A glutamate stands out from a helix of this acylphosphatase from Methanofollis, placing a negative charge beside a nonpolar patch where helix meets sheet. This surface is the target for a nanobody (VHH). All structures and outcomes here are predicted by a model, and none has been checked by experiment.

Target sequence: MKTIRVRVTGKVQHVGFRACTRKIATTLGIGGAVRNLQNGTVEIDATGDDAVLEKFLGMIYTCPRVVIRDLEIEDLPLSRYAEFSICRETGQ

Starting binder: QLQLVESGGGLVQAGGSLRLSCTASGSFNLMGWFRQGPGKEREFVAYIDYSSGSPYYADSVKGRFTISRDNAKNTLYLQMNSLKSEDTAVYYCAAHDFSTGSRRVWGKGTRVTVSS

Numbering runs sequentially along each chain and follows no antibody scheme. The glutamate is target Glu54, surrounded at the start by binder Asn29, Tyr47, Asp49, Ser51 and Phe98. Binder framework residues Phe34 and Phe44 rest on target Tyr61, while the third binding loop, CDR3, follows the target strand bearing Asp70 and Ile73. Each variant is made from and compared with the best design so far, called the parent sequence. Replacements always refer to the binder.

The first variant, D49Y with Y56W and F98I, scores below the parent sequence. In the parent, binder Asp49 lies near the like charge of target Glu54, Tyr56 touches target Met59, and Phe98 covers target Asp50, Leu53, Glu54 and Ile73. Isoleucine may fill that space poorly, but the variant cannot be placed reliably, so its contacts are unknown.

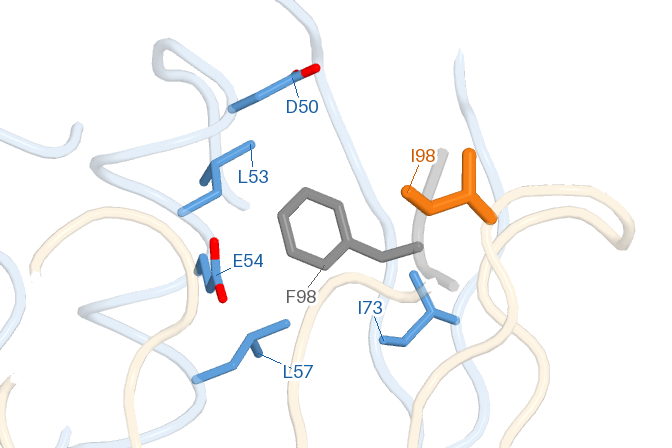
F98I is laid onto the parent's pose, with the old side chain gray, the new one orange, and target Asp50, Leu53, Glu54, Leu57 and Ile73 blue. Dashes in these pictures mark polar contacts in a single prediction; a bond that most other predictions lack is treated as absent in the text.

Y47K, F98N and S102F together are predicted to diminish binding. They remove the rings that meet target Gly58 and the Leu53 patch, and add bulk where binder Ser102 pairs with the backbone of target Ile73. Lost packing is a plausible cause, though the model settles on no dependable arrangement.

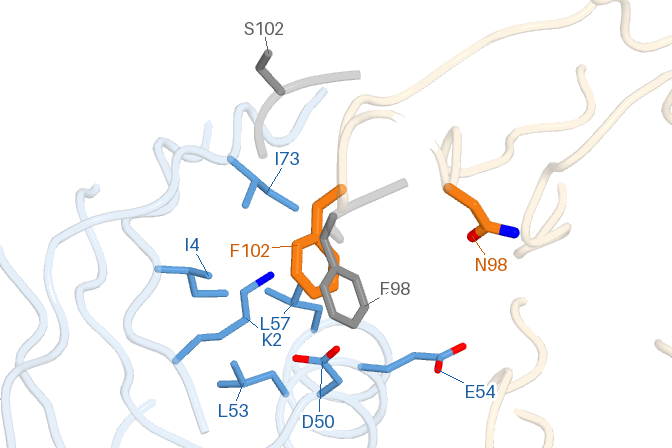
S102F and F98N are overlaid on the parent's pose near target Lys2, Ile4, Leu53 and Ile73.

Combining L30F, Y47N and S99R gives a variant that scores below the parent sequence. Binder Leu30 and Ser99 only graze the target, whereas Tyr47 hydrogen-bonds to the backbone of target Glu54. Asparagine may be too short to do the same, but the new binding geometry is uncertain.

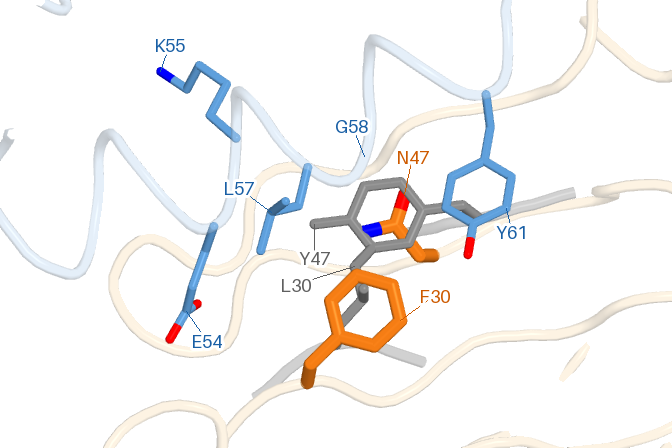
Y47N and L30F appear with target Glu54, Leu57, Gly58 and Tyr61.

D49A in CDR2 and H96I in CDR3 are predicted to boost binding greatly. Alanine removes the carboxylate beside target Glu54, probably relieving repulsion. Isoleucine keeps the histidine's contact with target Ile73 and offers it a wholly nonpolar partner. Binder Leu30 now reaches target Leu57 and Ser51 reaches target Ala51, although Tyr47 leaves target Gly58. The replacements cannot be credited separately, and both enter the parent sequence.

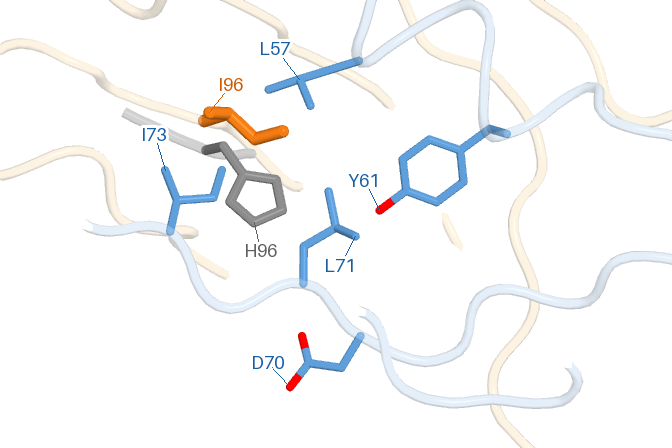
H96I is shown among target Leu57, Tyr61, Leu71 and Ile73.

With Y50S and R103K, the design scores below this new parent. Serine adds a side-chain hydrogen bond to target Glu54, while lysine, like arginine, only brushes target Ile73. However, binder Asn29 and the Ser51 backbone lose their hydrogen bonds to that glutamate, so the new bond may come at its neighbours' expense.

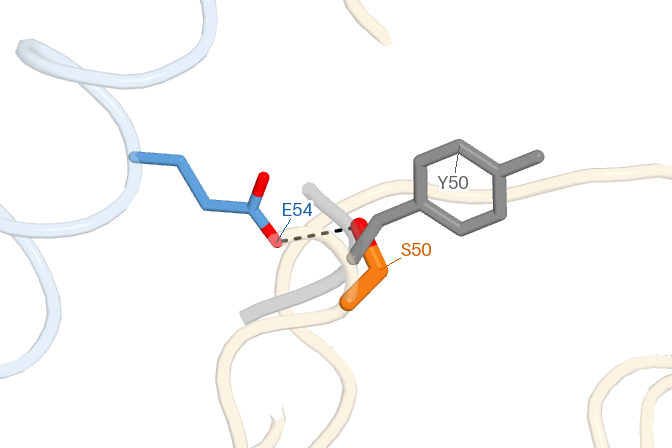
Y50S sits beside target Glu54.

The pair N29S and Y56H is predicted to diminish binding sharply. In CDR1, the shorter serine gives up the asparagine's hydrogen bond and packing with target Glu54. Histidine retains target Met59 but loses the tyrosine's contact with Gly58. Both side chains may simply be too small to cover their parts of the helix.

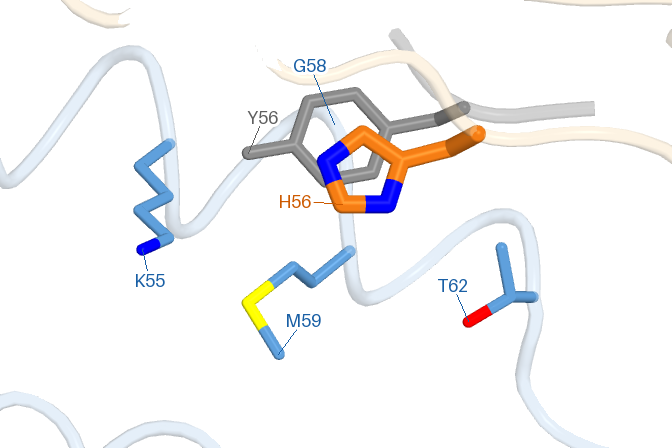
Y56H faces target Lys55, Gly58, Met59 and Thr62.

A variant carrying N29D, Y47L and G101E scores below the parent sequence. Binder Asp29 puts a negative charge near target Asp50 and Glu54, where the neutral amide supplied a hydrogen bond. Repulsion is a likely explanation, since Leu47 still contacts target Tyr61 and Glu101 hardly meets the target.

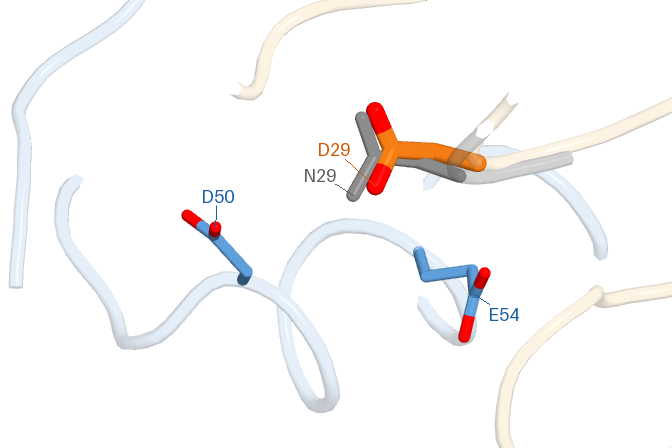
N29D is drawn with target Asp50 and Glu54.

Y50F with F98Y scores far below the parent sequence. One ring loses a hydroxyl and the other gains one. Binder Tyr50 holds target Glu54 through its backbone, while Phe98 lies against target Leu53 and Leu57, where a hydroxyl could be costly to bury. That remains a guess, because the variant has no trustworthy modelled position.

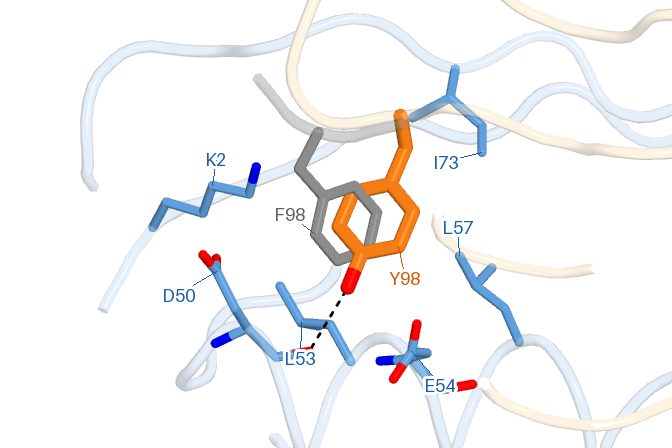
F98Y is shown with target Asp50, Leu53, Glu54, Leu57 and Ile73.

Together, Y50S, R103K and R104Q are predicted to boost binding. Binder Gln104 keeps the hydrogen bond to target Tyr61, trades the arginine's salt bridge with target Asp70 for a hydrogen bond, and pairs backbones with target Leu71. Lys103 forms a salt bridge with target Glu72, and Ser50 keeps the backbone bond to target Glu54. Because Y50S and R103K alone score below the same parent, R104Q makes the difference in this setting, perhaps by letting the loop lie closer to the strand. All three are carried forward.

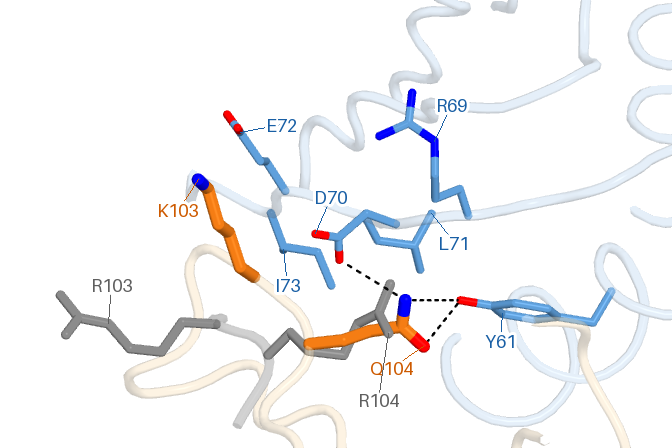
R104Q and R103K lie near target Tyr61, Asp70, Leu71 and Glu72.

Introducing L30V and S51T is predicted to diminish binding markedly. Binder residue 30 shifts from nonpolar target Leu57 to Glu54, and Lys103 loses its salt bridge. Threonine preserves the serine's contacts with target Ala51 and Glu54. Poorer hydrophobic packing may contribute, though a cost from threonine's extra methyl cannot be excluded.

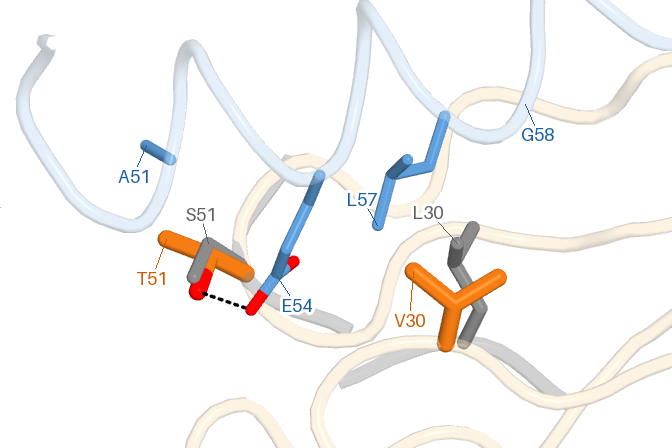
S51T and L30V appear beside target Ala51, Glu54, Leu57 and Gly58.

The CDR3 replacements D97T and S99A score above the parent sequence. Neither old residue has a lasting target contact, and the new ones merely skim target Ile73, so the effect is probably indirect, through loop shape or less negative charge near an acidic surface. Binder Ile96 gains target Tyr61, Phe98 exchanges target Ile73 for Ile4, and Thr100 bonds to the backbone of target Asp75, although the Lys103 salt bridge goes. Both replacements join the parent sequence.

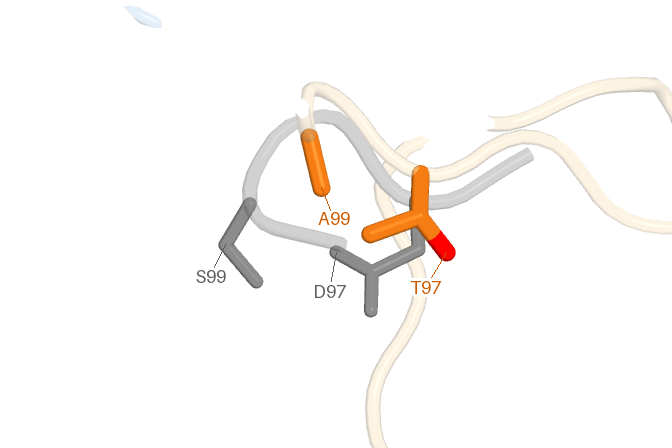
D97T and S99A are shown with no target residue near enough to draw.

Y56R, I96L and T100S are predicted to diminish binding. Arginine keeps target Met59 but loses Lys55 and Gly58, which the flat tyrosine covers. Leucine retains target Leu71 and Ile73 but not Tyr61, while serine preserves the bond to target Asp75. The losses suggest that side-chain shape matters at binder position 56, 96 or both.

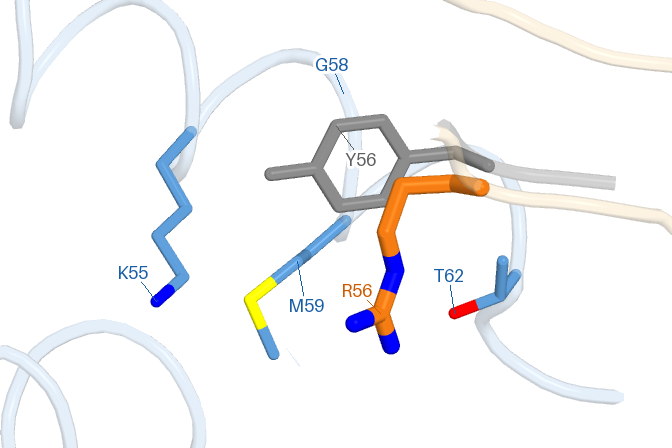
Y56R is set against target Lys55, Gly58, Met59 and Thr62.

With I96V, A99G and T100P, the variant scores below the parent sequence. Valine, one carbon smaller than isoleucine, scarcely reaches target Tyr61, Leu71 and Ile73. Proline gives up the hydrogen bond to target Asp75, and glycine may loosen the loop. Any of these changes could contribute.

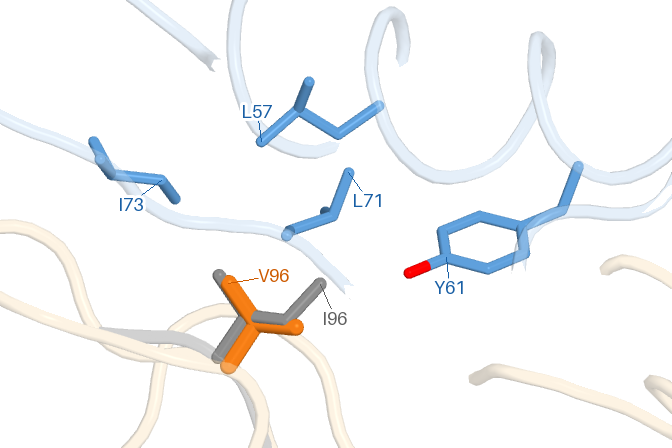
I96V is surrounded by target Leu57, Tyr61, Leu71 and Ile73.

P55T, T100R and G101S score about level with the parent sequence, which is retained. Binder position 55 stays clear of the target either way. Arg100 loses the hydrogen bond to target Asp75, and Ser101 loses the glycine's backbone pairing with target Ile73. These bonds at the loop tip may be dispensable, or offset by arginine's attraction to nearby acids.

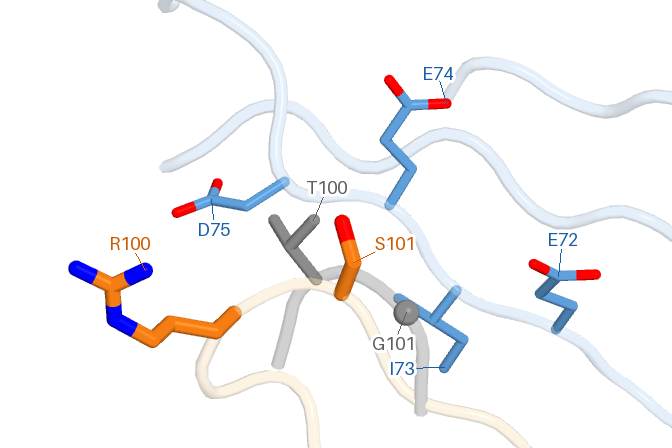
G101S and T100R border target Glu72, Ile73, Glu74 and Asp75.

The combination of I96N, T100V and K103R is predicted to diminish binding. Polar asparagine largely abandons the isoleucine's packing with target Tyr61, Leu71 and Ile73, and valine touches target Asp75 without a hydrogen bond. Arg103 gains a salt bridge with target Asp70, which apparently does not compensate.

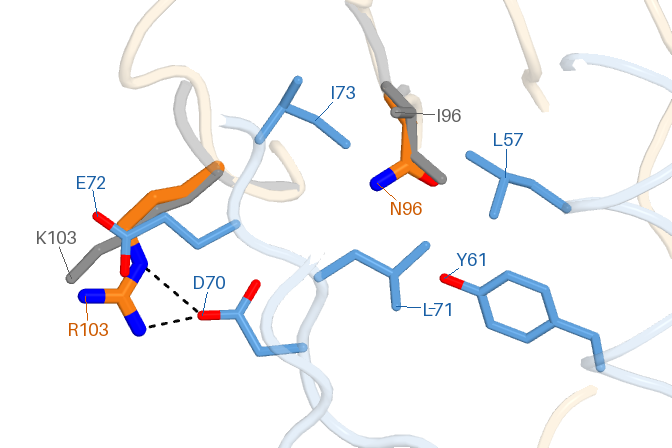
K103R and I96N are drawn with target Tyr61, Asp70, Leu71, Glu72 and Ile73.

F98N with T100M scores far below the parent sequence. The phenyl ring fits among target Ile4, Asp50, Leu53, Glu54 and Leu57, whereas asparagine makes only glancing contacts elsewhere. Methionine loses the threonine's bond to target Asp75. Salt bridges appear at other positions, but vacating the nonpolar patch probably outweighs them, especially as an earlier variant tolerates the loss of Thr100.

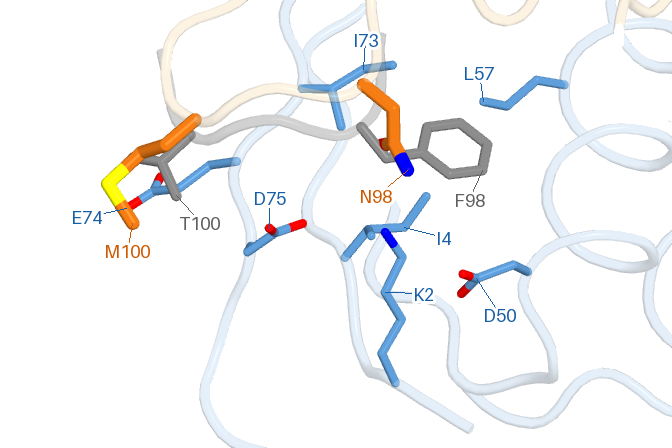
F98N and T100M appear near target Ile4, Asp50, Leu57, Ile73 and Asp75.

Making S51K and Q104R is predicted to diminish binding. Lysine keeps the backbone bond to target Glu54 but loses the one from serine's hydroxyl. Arginine still bonds to target Tyr61 and reaches the Arg69 backbone, yet the pairing with target Leu71 disappears and binder Ile96 packs less extensively. This fits the earlier preference for glutamine, though S51K may share the cost.

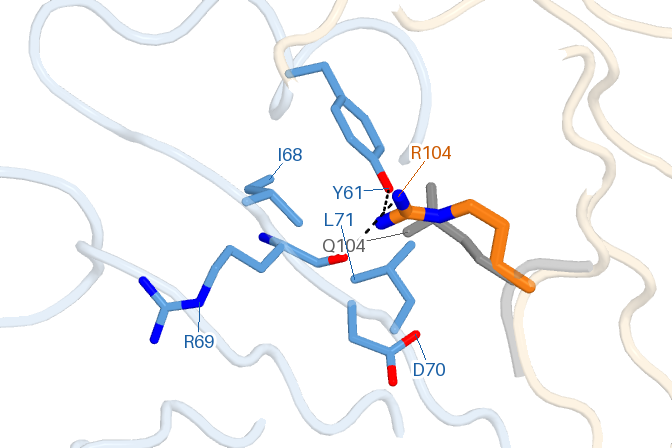
Q104R is shown by target Tyr61, Arg69, Asp70 and Leu71.

A variant with L30V and S102Q scores below the parent sequence. Here valine keeps the leucine's contacts with target Glu54 and Leu57, and glutamine keeps the serine's backbone pairing with target Ile73. Binder Ile96 slips off target Tyr61, but that also happens in a variant that scores level, so the contacts leave this result unexplained.

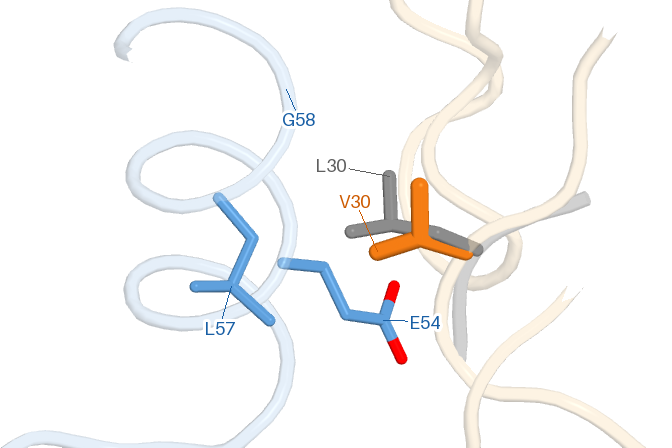
L30V lies next to target Glu54, Leu57 and Gly58.

Y47W and Q104N leave predicted binding essentially unchanged and are not kept. Tryptophan rests on target Tyr61 as tyrosine does. The shorter asparagine loses the hydrogen bond to that residue but contacts target Asp70 and preserves the pairing with target Leu71, suggesting that the backbone interaction matters more.

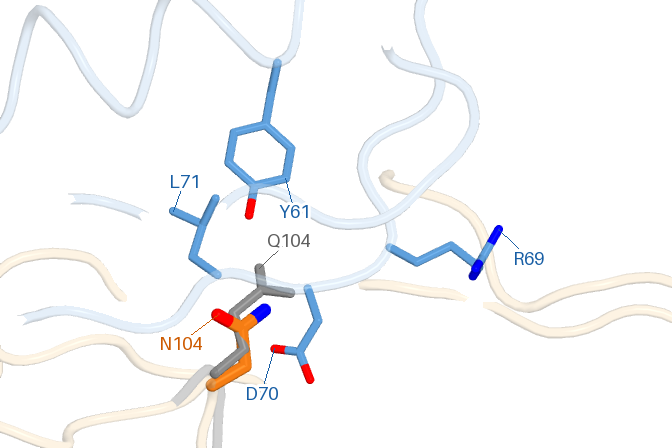
Q104N is pictured with target Tyr61, Arg69, Asp70 and Leu71.

The best design overall carries D49A, Y50S, H96I, D97T, S99A, R103K and R104Q. It scores far above the starting binder, and its interface is predicted with confidence.

Final binder: QLQLVESGGGLVQAGGSLRLSCTASGSFNLMGWFRQGPGKEREFVAYIASSSGSPYYADSVKGRFTISRDNAKNTLYLQMNSLKSEDTAVYYCAAITFATGSKQVWGKGTRVTVSS

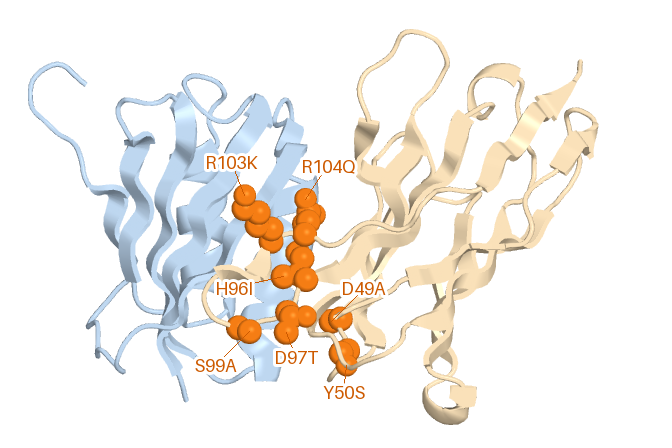
The whole final complex shows the target in pale blue and the binder in pale orange, with side chains that differ from the start as orange spheres.

The predictions favor a binder that fills the nonpolar surface between helix and sheet. Binder Phe98 covers target Ile4, Leu53 and Leu57, and Ile96 covers target Tyr61, Leu71 and Ile73. Around them, Leu30 meets target Leu57, aromatic residues at 34, 44 and 47 gather on target Tyr61, and Tyr56 lies over target Gly58 and Met59.

Near target Glu54, the favored binder residues are neutral and compact: Asn29, Ser50 and Ser51 for hydrogen bonding, with alanine at 49. Along the strand, CDR3 pairs its backbone with target Leu71 and Ile73, and a neutral amide suits position 104 better than arginine. Thr97 and Ala99 appear to support this loop indirectly, while positions 55, 100 and 101 allow some variation.

Since the replacements come in groups, most single-position preferences are inferences. With that caution, the predictions argue against acids at binder positions 29 and 49, smaller or more polar residues at 96 and 98, valine at 30, replacing Tyr56, and giving up close nonpolar packing for an added salt bridge.